Engineering a nanobody against MinC

The target is the septum site-determining protein MinC from Bacillota, possibly a single domain of it: MVLDRRPPQWSVTPSVSQQNSEERGSVEDSTLLVKRTIRSGQRLHYDGNVVVMGDVNPGAEIVCTGDILVLGSLRGVAHAGAEGKTDAIVFAFRLEPTQLRIAHLISRAPDEKLPQPEGPEVARVVGDRIQLSVYNH

The starting binder is a nanobody: QVQLQESGGGLVQAGGSLRLSCAASGYTDSIASTGWYRQAPGKEREFVAAIFDDGITNYADSVKGRFTISRDNAKNTVYLQMNSLKPEDTAVYYCAAADGSWTGLAYWGQGTQVTVSS

Co-folded model of the target and the binder:
Amino acid sequence: MVLDRRPPQWSVTPSVSQQNSEERGSVEDSTLLVKRTIRSGQRLHYDGNVVVMGDVNPGAEIVCTGDILVLGSLRGVAHAGAEGKTDAIVFAFRLEPTQLRIAHLISRAPDEKLPQPEGPEVARVVGDRIQLSVYNH
Amino acid sequence: QVQLQESGGGLVQAGGSLRLSCAASGYTDSIASTGWYRQAPGKEREFVAAIFDDGITNYADSVKGRFTISRDNAKNTVYLQMNSLKPEDTAVYYCAAADGSWTGLAYWGQGTQVTVSS
């Protein structure tokens, strides 16, 4: 642990150490790593980011306050930025959600069949809508 | 098309309450979510609260516990109950709705002024 210290101008050092930088970033940067597929009927709710090393099946649900990254097929429900973070993203190797939310915006799959994704995609809010784009690092 | 009309803004003293309304007209069956944003002079527009058609609600941290969003489906109206108002809540409040189509189109109202005096 590294404390953010400045030289004291008032000759008392303990007050500087009581304002350490740990508090500024620890909760807001939390990320949950899930090393399995999230199956139908399972729901995951997390205050932070979620990374799934696996699939998110139809009937499964992820809700989080940060970003969602699915290193697999996302076919269920995902809600990123659930407390209003409009710059949150949803990533998947195959992005085929039944429902996708970012902050207050929602995109639901239509009844008709959509073309399958050809590769990894990222969903984000651009202007007034959720926009899917091909991921090309 | 969807049209949104905000009402209920005004001048209120700190500690007071206001209720904003967002009435929707037009193709309102397509609306899947309604939210409130606000913009203070010289600041970027920020998210306040949202309600989805399944009843899920979201709030910005700065308003949690003080503001409540709700919906009256019979009137196609969404409310923002604002309690314990602070001068920092002074802003133009915008209602926004989004349809649930795959393209995810959003609609905006024209805004209503809320001024909280100390």

Residues are numbered sequentially along each chain, not by an antibody scheme. None of these binders has been made or assayed, and all structures and binding effects are predictions.

The site combines strands, which carry target H79, R101, I106 and R108, with loops, which carry target E83, H104 and D128. In the starting model, F52 in the binder's CDR2 loop lies against target H79, R101, H104 and I106, while binder D53 and D54 form salt bridges to target R108 and R101, respectively. CDR3 reaches target R108 and D128, and the nanobody's framework Y37 hydrogen-bonds to target H104. Each mutant is built from the running best, initially this design, and compared with it. Mutations always refer to the binder.

The first mutant, A32G/N58Y/G104V, is expected to be a weaker binder. Originally, N58 in CDR2 hydrogen-bonds to the backbone of target A82, while A32 in CDR1 and G104 in CDR3 only graze the surface around target I106. The mutant cannot be placed reliably on MinC. Tyrosine or valine may crowd the interface, but the effects cannot be separated.

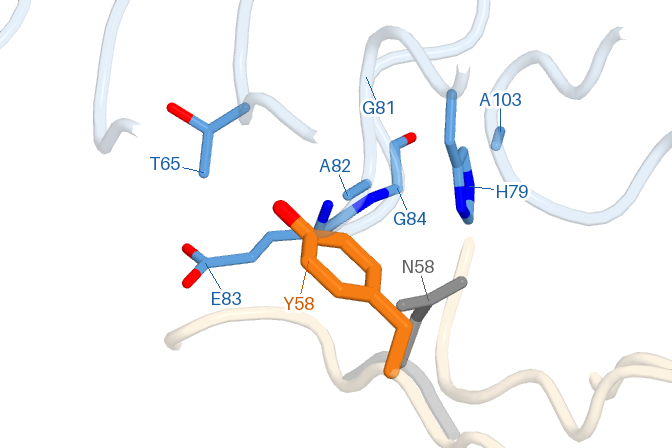
N58Y is overlaid on the earlier pose near target A82, E83 and G84, with the old side chain gray, the new one orange and target residues blue. Here and below, any dashes link polar atoms that lie close in one sampled model; the text goes by what most predictions agree on, which may be fewer bonds.

Predicted affinity is also lower for S33N/F52L/D99N. This mutant alters the CDR1 serine that bonds to the backbone of target H104, the central phenylalanine, and a CDR3 aspartate that brushes target I106. No dependable pose emerges. Loss of the aromatic ring is a plausible cause, though not an isolated one, and the starting design is retained.

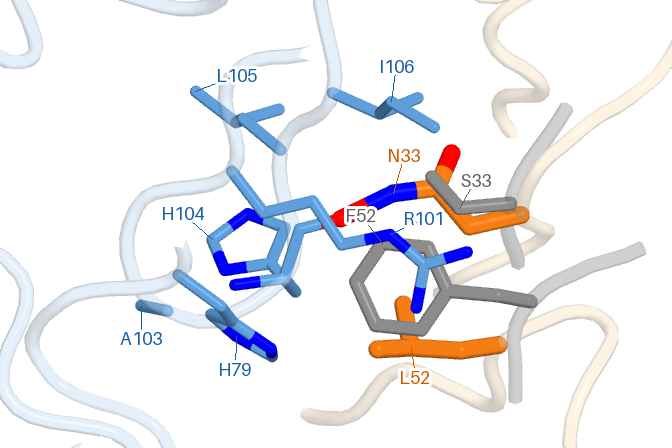
F52L and S33N are shown with target H79, R101, H104 and I106.

W102S is expected to enhance affinity and becomes the running best. The CDR3 tryptophan covers a patch that includes target P110, L114 and L132, whereas serine only skims target S107 and R108. However, the whole binder shifts. Its framework F47 moves from target E83 and G84 onto H104, and binder N58 gains a hydrogen bond to that histidine's backbone as binder S33 loses one. Removing a bulky side chain may therefore allow a better overall fit, even at the cost of local contacts.

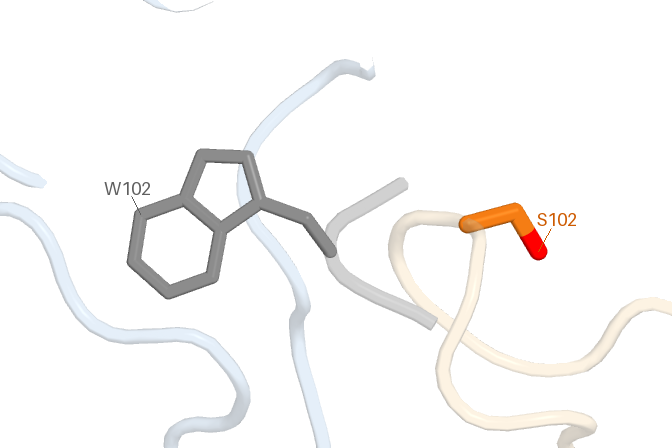
W102S is shown with the old binder overlaid on the new pose.

With D53K, predicted affinity is much lower. In the running best, binder D53 now forms its salt bridge with target R101, and the mutant has no trustworthy pose. The likely explanation is that lysine turns attraction into repulsion beside the target's arginines.

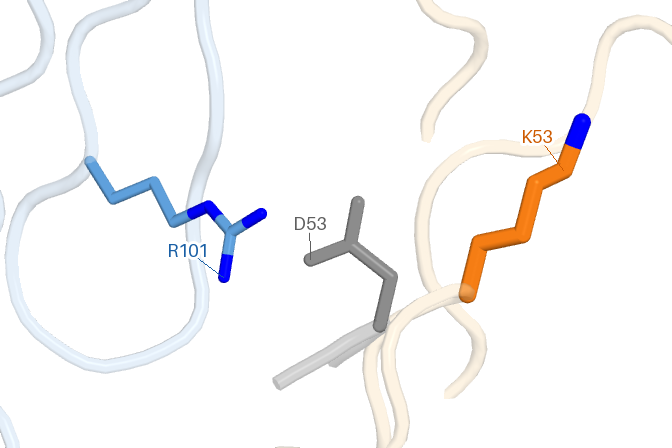
D53K is shown beside target R101.

F52E is likewise expected to be a far weaker binder. The phenylalanine rests on target H79, R101, H104 and I106, and with glutamate the binding geometry becomes uncertain. Although an acid might seem suited to a nearby arginine, this position appears to need a broad, nonpolar face.

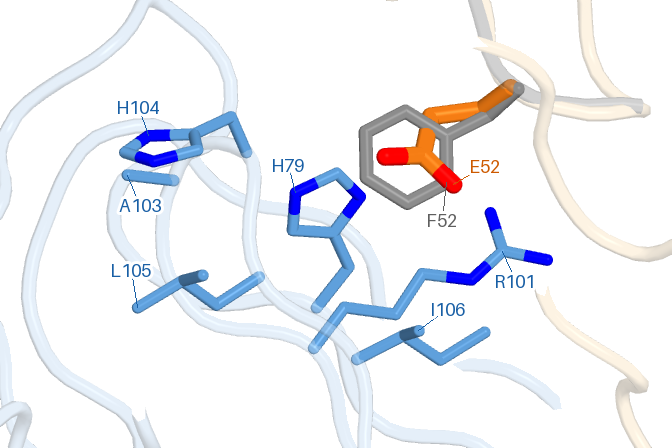
F52E is overlaid on the earlier pose among target H79, R101, H104 and I106.

G100E is inferior by the score. The CDR3 glycine makes only light contact with target R108, and the glutamate hydrogen-bonds to that residue through its own backbone, without forming a salt bridge. These contacts do not explain the decline, although the loop may benefit from glycine's flexibility.

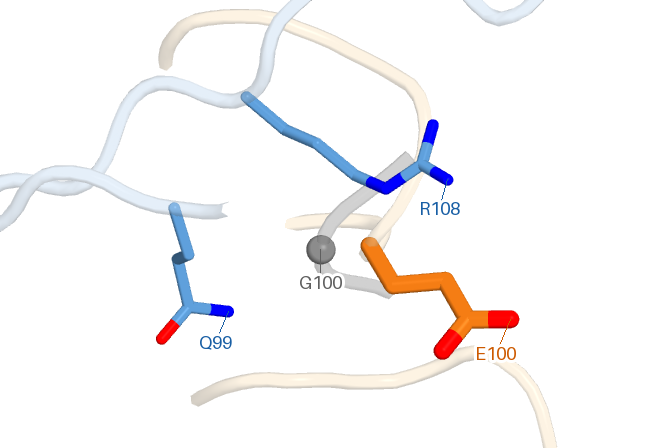
G100E is shown with target Q99 and R108.

N58V is expected to be a much stronger binder and is carried forward with W102S. Asparagine hydrogen-bonds to the backbones of target A82 and H104. Valine gives up those bonds and nestles against target A103 and H104, while binder A32 gains contact with target R108. A buried polar group must shed its bound water, so its hydrogen bonds can be worth less than a snug nonpolar fit, as seems to be the case here.

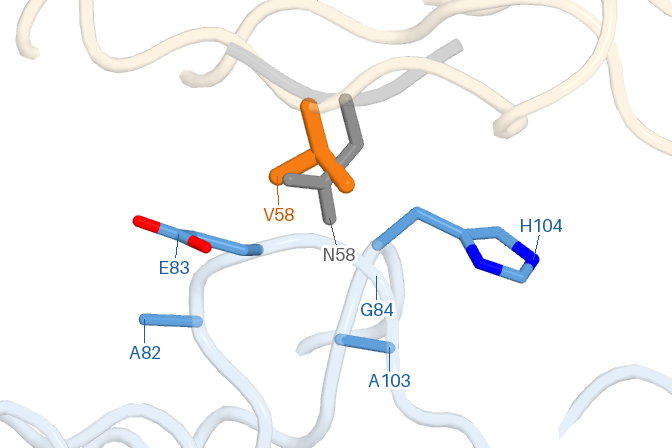
N58V is shown with target A82, G84, A103 and H104.

S102Y is expected to reduce affinity. By this stage the backbone of binder S102 hydrogen-bonds to target R129. Tyrosine instead leans on target L114, and the contact between binder A32 and target R108 is lost. Again, a large aromatic residue here seems to cost more than its packing returns.

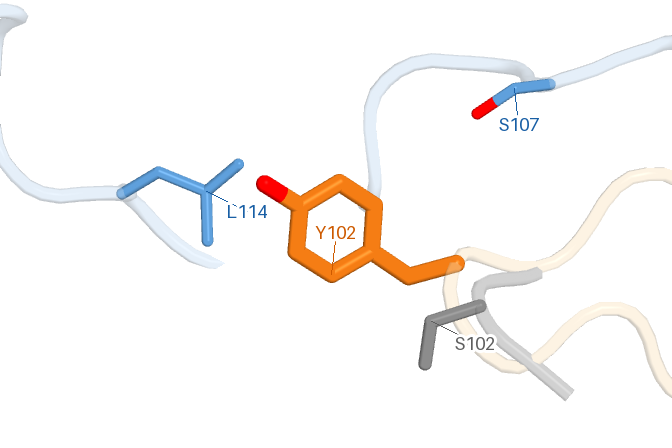
S102Y is shown with target S107 and L114.

Predicted affinity is far lower for D99E/S102W/L105P. The restored tryptophan meets target S107, I130 and L132, but the bond to target R129 disappears. Binder positions 99 and 105, formerly touching target R108 and D128, keep no consistent contact. The result agrees with a preference for a small residue at 102, although either other mutation could contribute, with proline perhaps distorting CDR3.

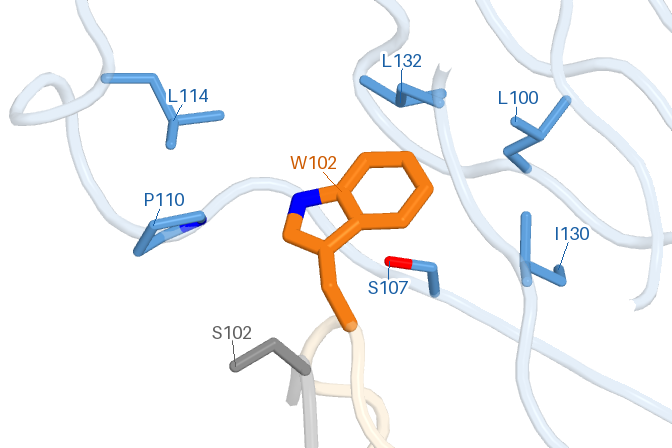
S102W is shown with target S107, L114, I130 and L132.

F52P is far inferior by the score. The ring it removes spans target H79, R101 and H104 through I106, and the mutant finds no convincing pose. Proline cannot supply the same flat surface and also restricts the backbone. Together with F52E, this suggests that the ring anchors the interface.

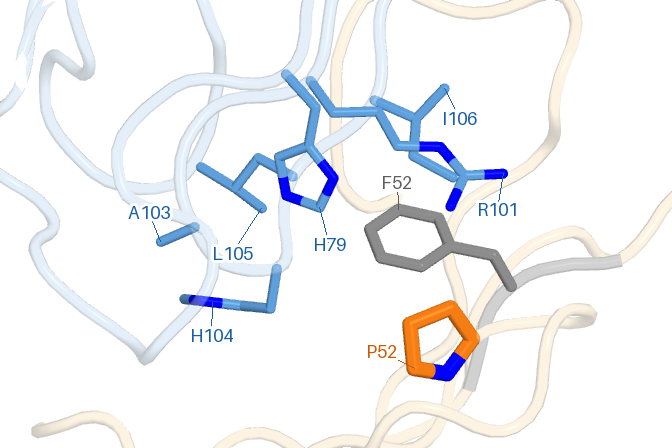
F52P is shown among target H79, R101, H104 and I106.

The conservative mutation V58T is expected to give a weaker binder. Threonine keeps valine's contact with target H104 but not with target A103, and binder F52 loses touch with target L105. Since threonine is roughly valine with a hydroxyl in place of a methyl, the comparison points to nonpolar character as valine's advantage. Valine stays.

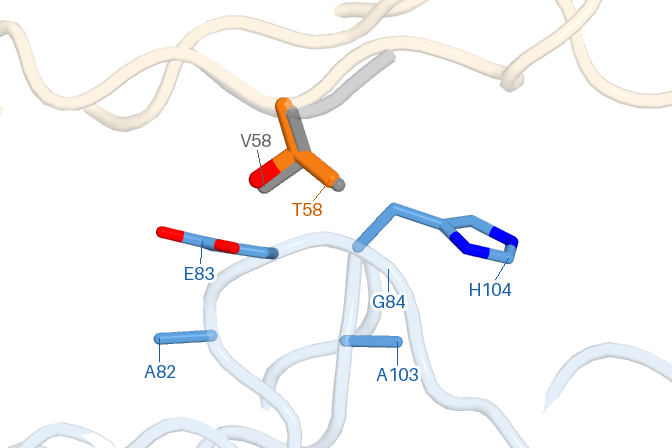
V58T is shown beside target A103 and H104.

A32L/T103S/L105Y has higher predicted affinity, and all three mutations join the running best. Leucine, like alanine before it, sits against target I106 and R108. Where binder T103 has no stable contact, S103 lies against target I130 and bonds to its backbone through both main chain and side chain. Binder Y105 trades leucine's contact with target D128 for packing against target H104 and L105, plus a hydrogen bond to the histidine's backbone. Elsewhere, binder Y37 engages target D128, and binder D53, which has drifted back to target R108, returns to R101. The gain cannot be assigned to any one mutation.

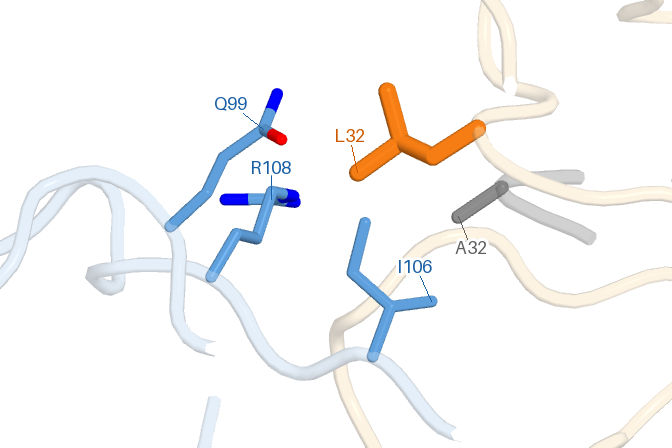
A32L is shown with target Q99, I106 and R108.

A98F, in CDR3, is expected to reduce affinity. Phenylalanine presses on target I106, which alanine hardly reaches, and binder D53 gains a hydrogen bond to target Q99. However, binder Y37 loses its bonds to target H104 and D128. The added bulk may improve one contact while prying the framework away from others.

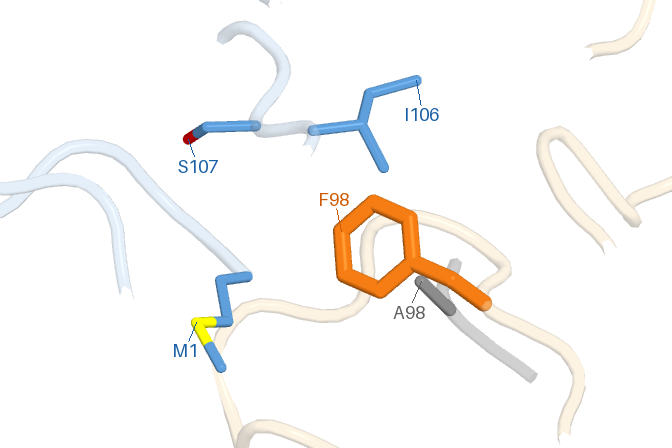
A98F is shown with target I106 and S107.

S103E leaves predicted affinity about the same, so serine is kept. Glutamate gives up the bonds to target I130 and merely brushes target R129, while binder D99 loses its backbone bond to target R108. The contacts do not account for this tolerance, which cautions against crediting S103 with the earlier gain.

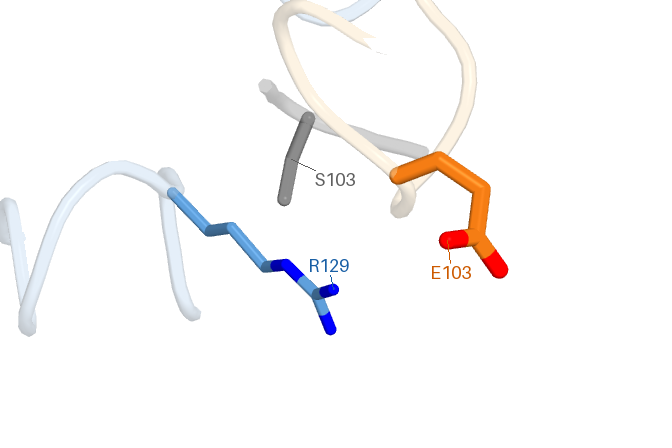
S103E is shown near target R129, with the old binder overlaid on the new pose.

I56L is comparable by the score and is not adopted. This CDR2 side chain moves from target V63 to target H79, apparently exchanging one packing contact for another of similar value.

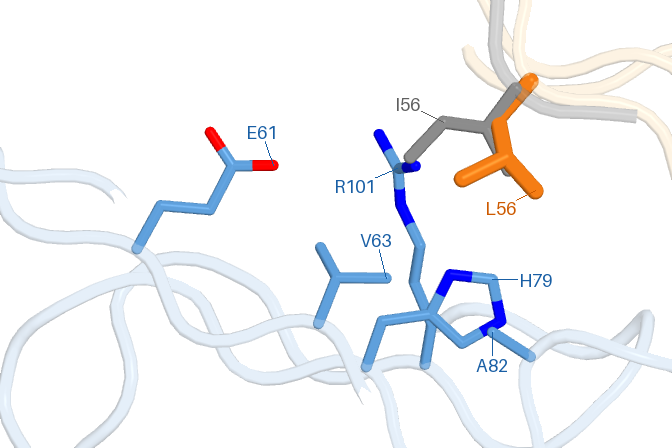
I56L is shown with target V63 and H79.

Y59R is expected to have little effect on affinity. Both tyrosine and arginine at this CDR2 position scarcely reach target E83, and no salt bridge forms. An opposite charge nearby is evidently not enough, and tyrosine remains.

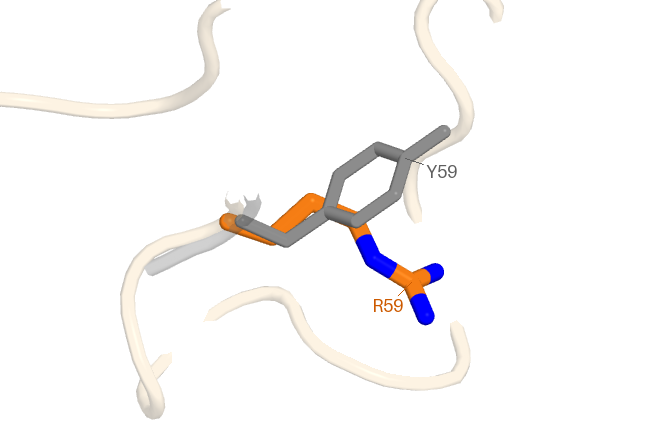
Y59R is shown in close-up.

Predicted affinity is also essentially unchanged by Y59F, which is not retained. Contact with target E83 stays marginal with or without the hydroxyl, suggesting that this position contributes little to the interface.

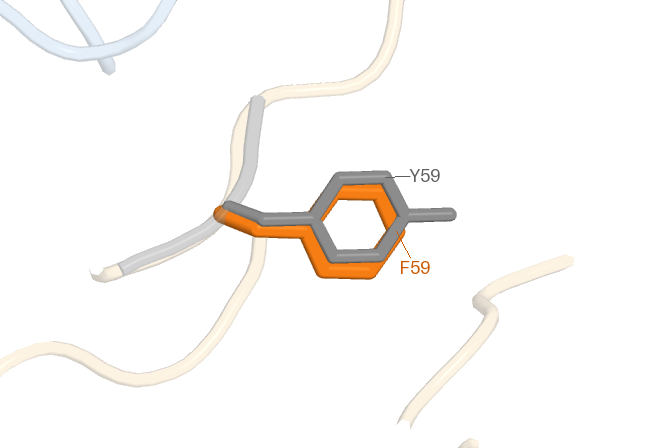
Y59F is shown in close-up.

The best design overall is A32L/N58V/W102S/T103S/L105Y. Its interface is modelled with confidence, and it is expected to be a much stronger binder than the starting nanobody. Its sequence is: QVQLQESGGGLVQAGGSLRLSCAASGYTDSILSTGWYRQAPGKEREFVAAIFDDGITVYADSVKGRFTISRDNAKNTVYLQMNSLKPEDTAVYYCAAADGSSSGYAYWGQGTQVTVSS

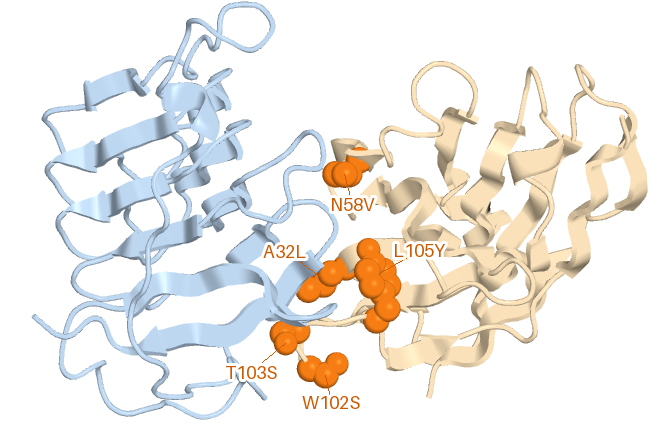
The final complex has MinC in pale blue and the nanobody in pale orange, with side chains that differ from the start as orange spheres.

For this target, the predictions favor a binder that surrounds MinC H104 and covers the neighboring strands. CDR2 appears to carry much of the interface, with an aromatic F52 across target H79, R101, H104 and I106, an acidic D53 joining D54 at target R101, and a compact, nonpolar V58 against target A103 and H104. The nanobody's framework Y37 and F47 also meet that histidine. In CDR3, a small serine is favored at 102, where the backbone can bond to target R129. Binder L32, S103 and Y105 are favored as a set, although position 103 tolerates glutamate, and positions 56 and 59 accept the replacements tried.

The predictions disfavor removing the ring at binder position 52, reversing the charge at 53, placing a polar side chain at 58, exchanging glycine for glutamate at 100, and putting aromatic bulk at 98 or 102. At those last two positions, extra local packing seems to come at the expense of the wider fit.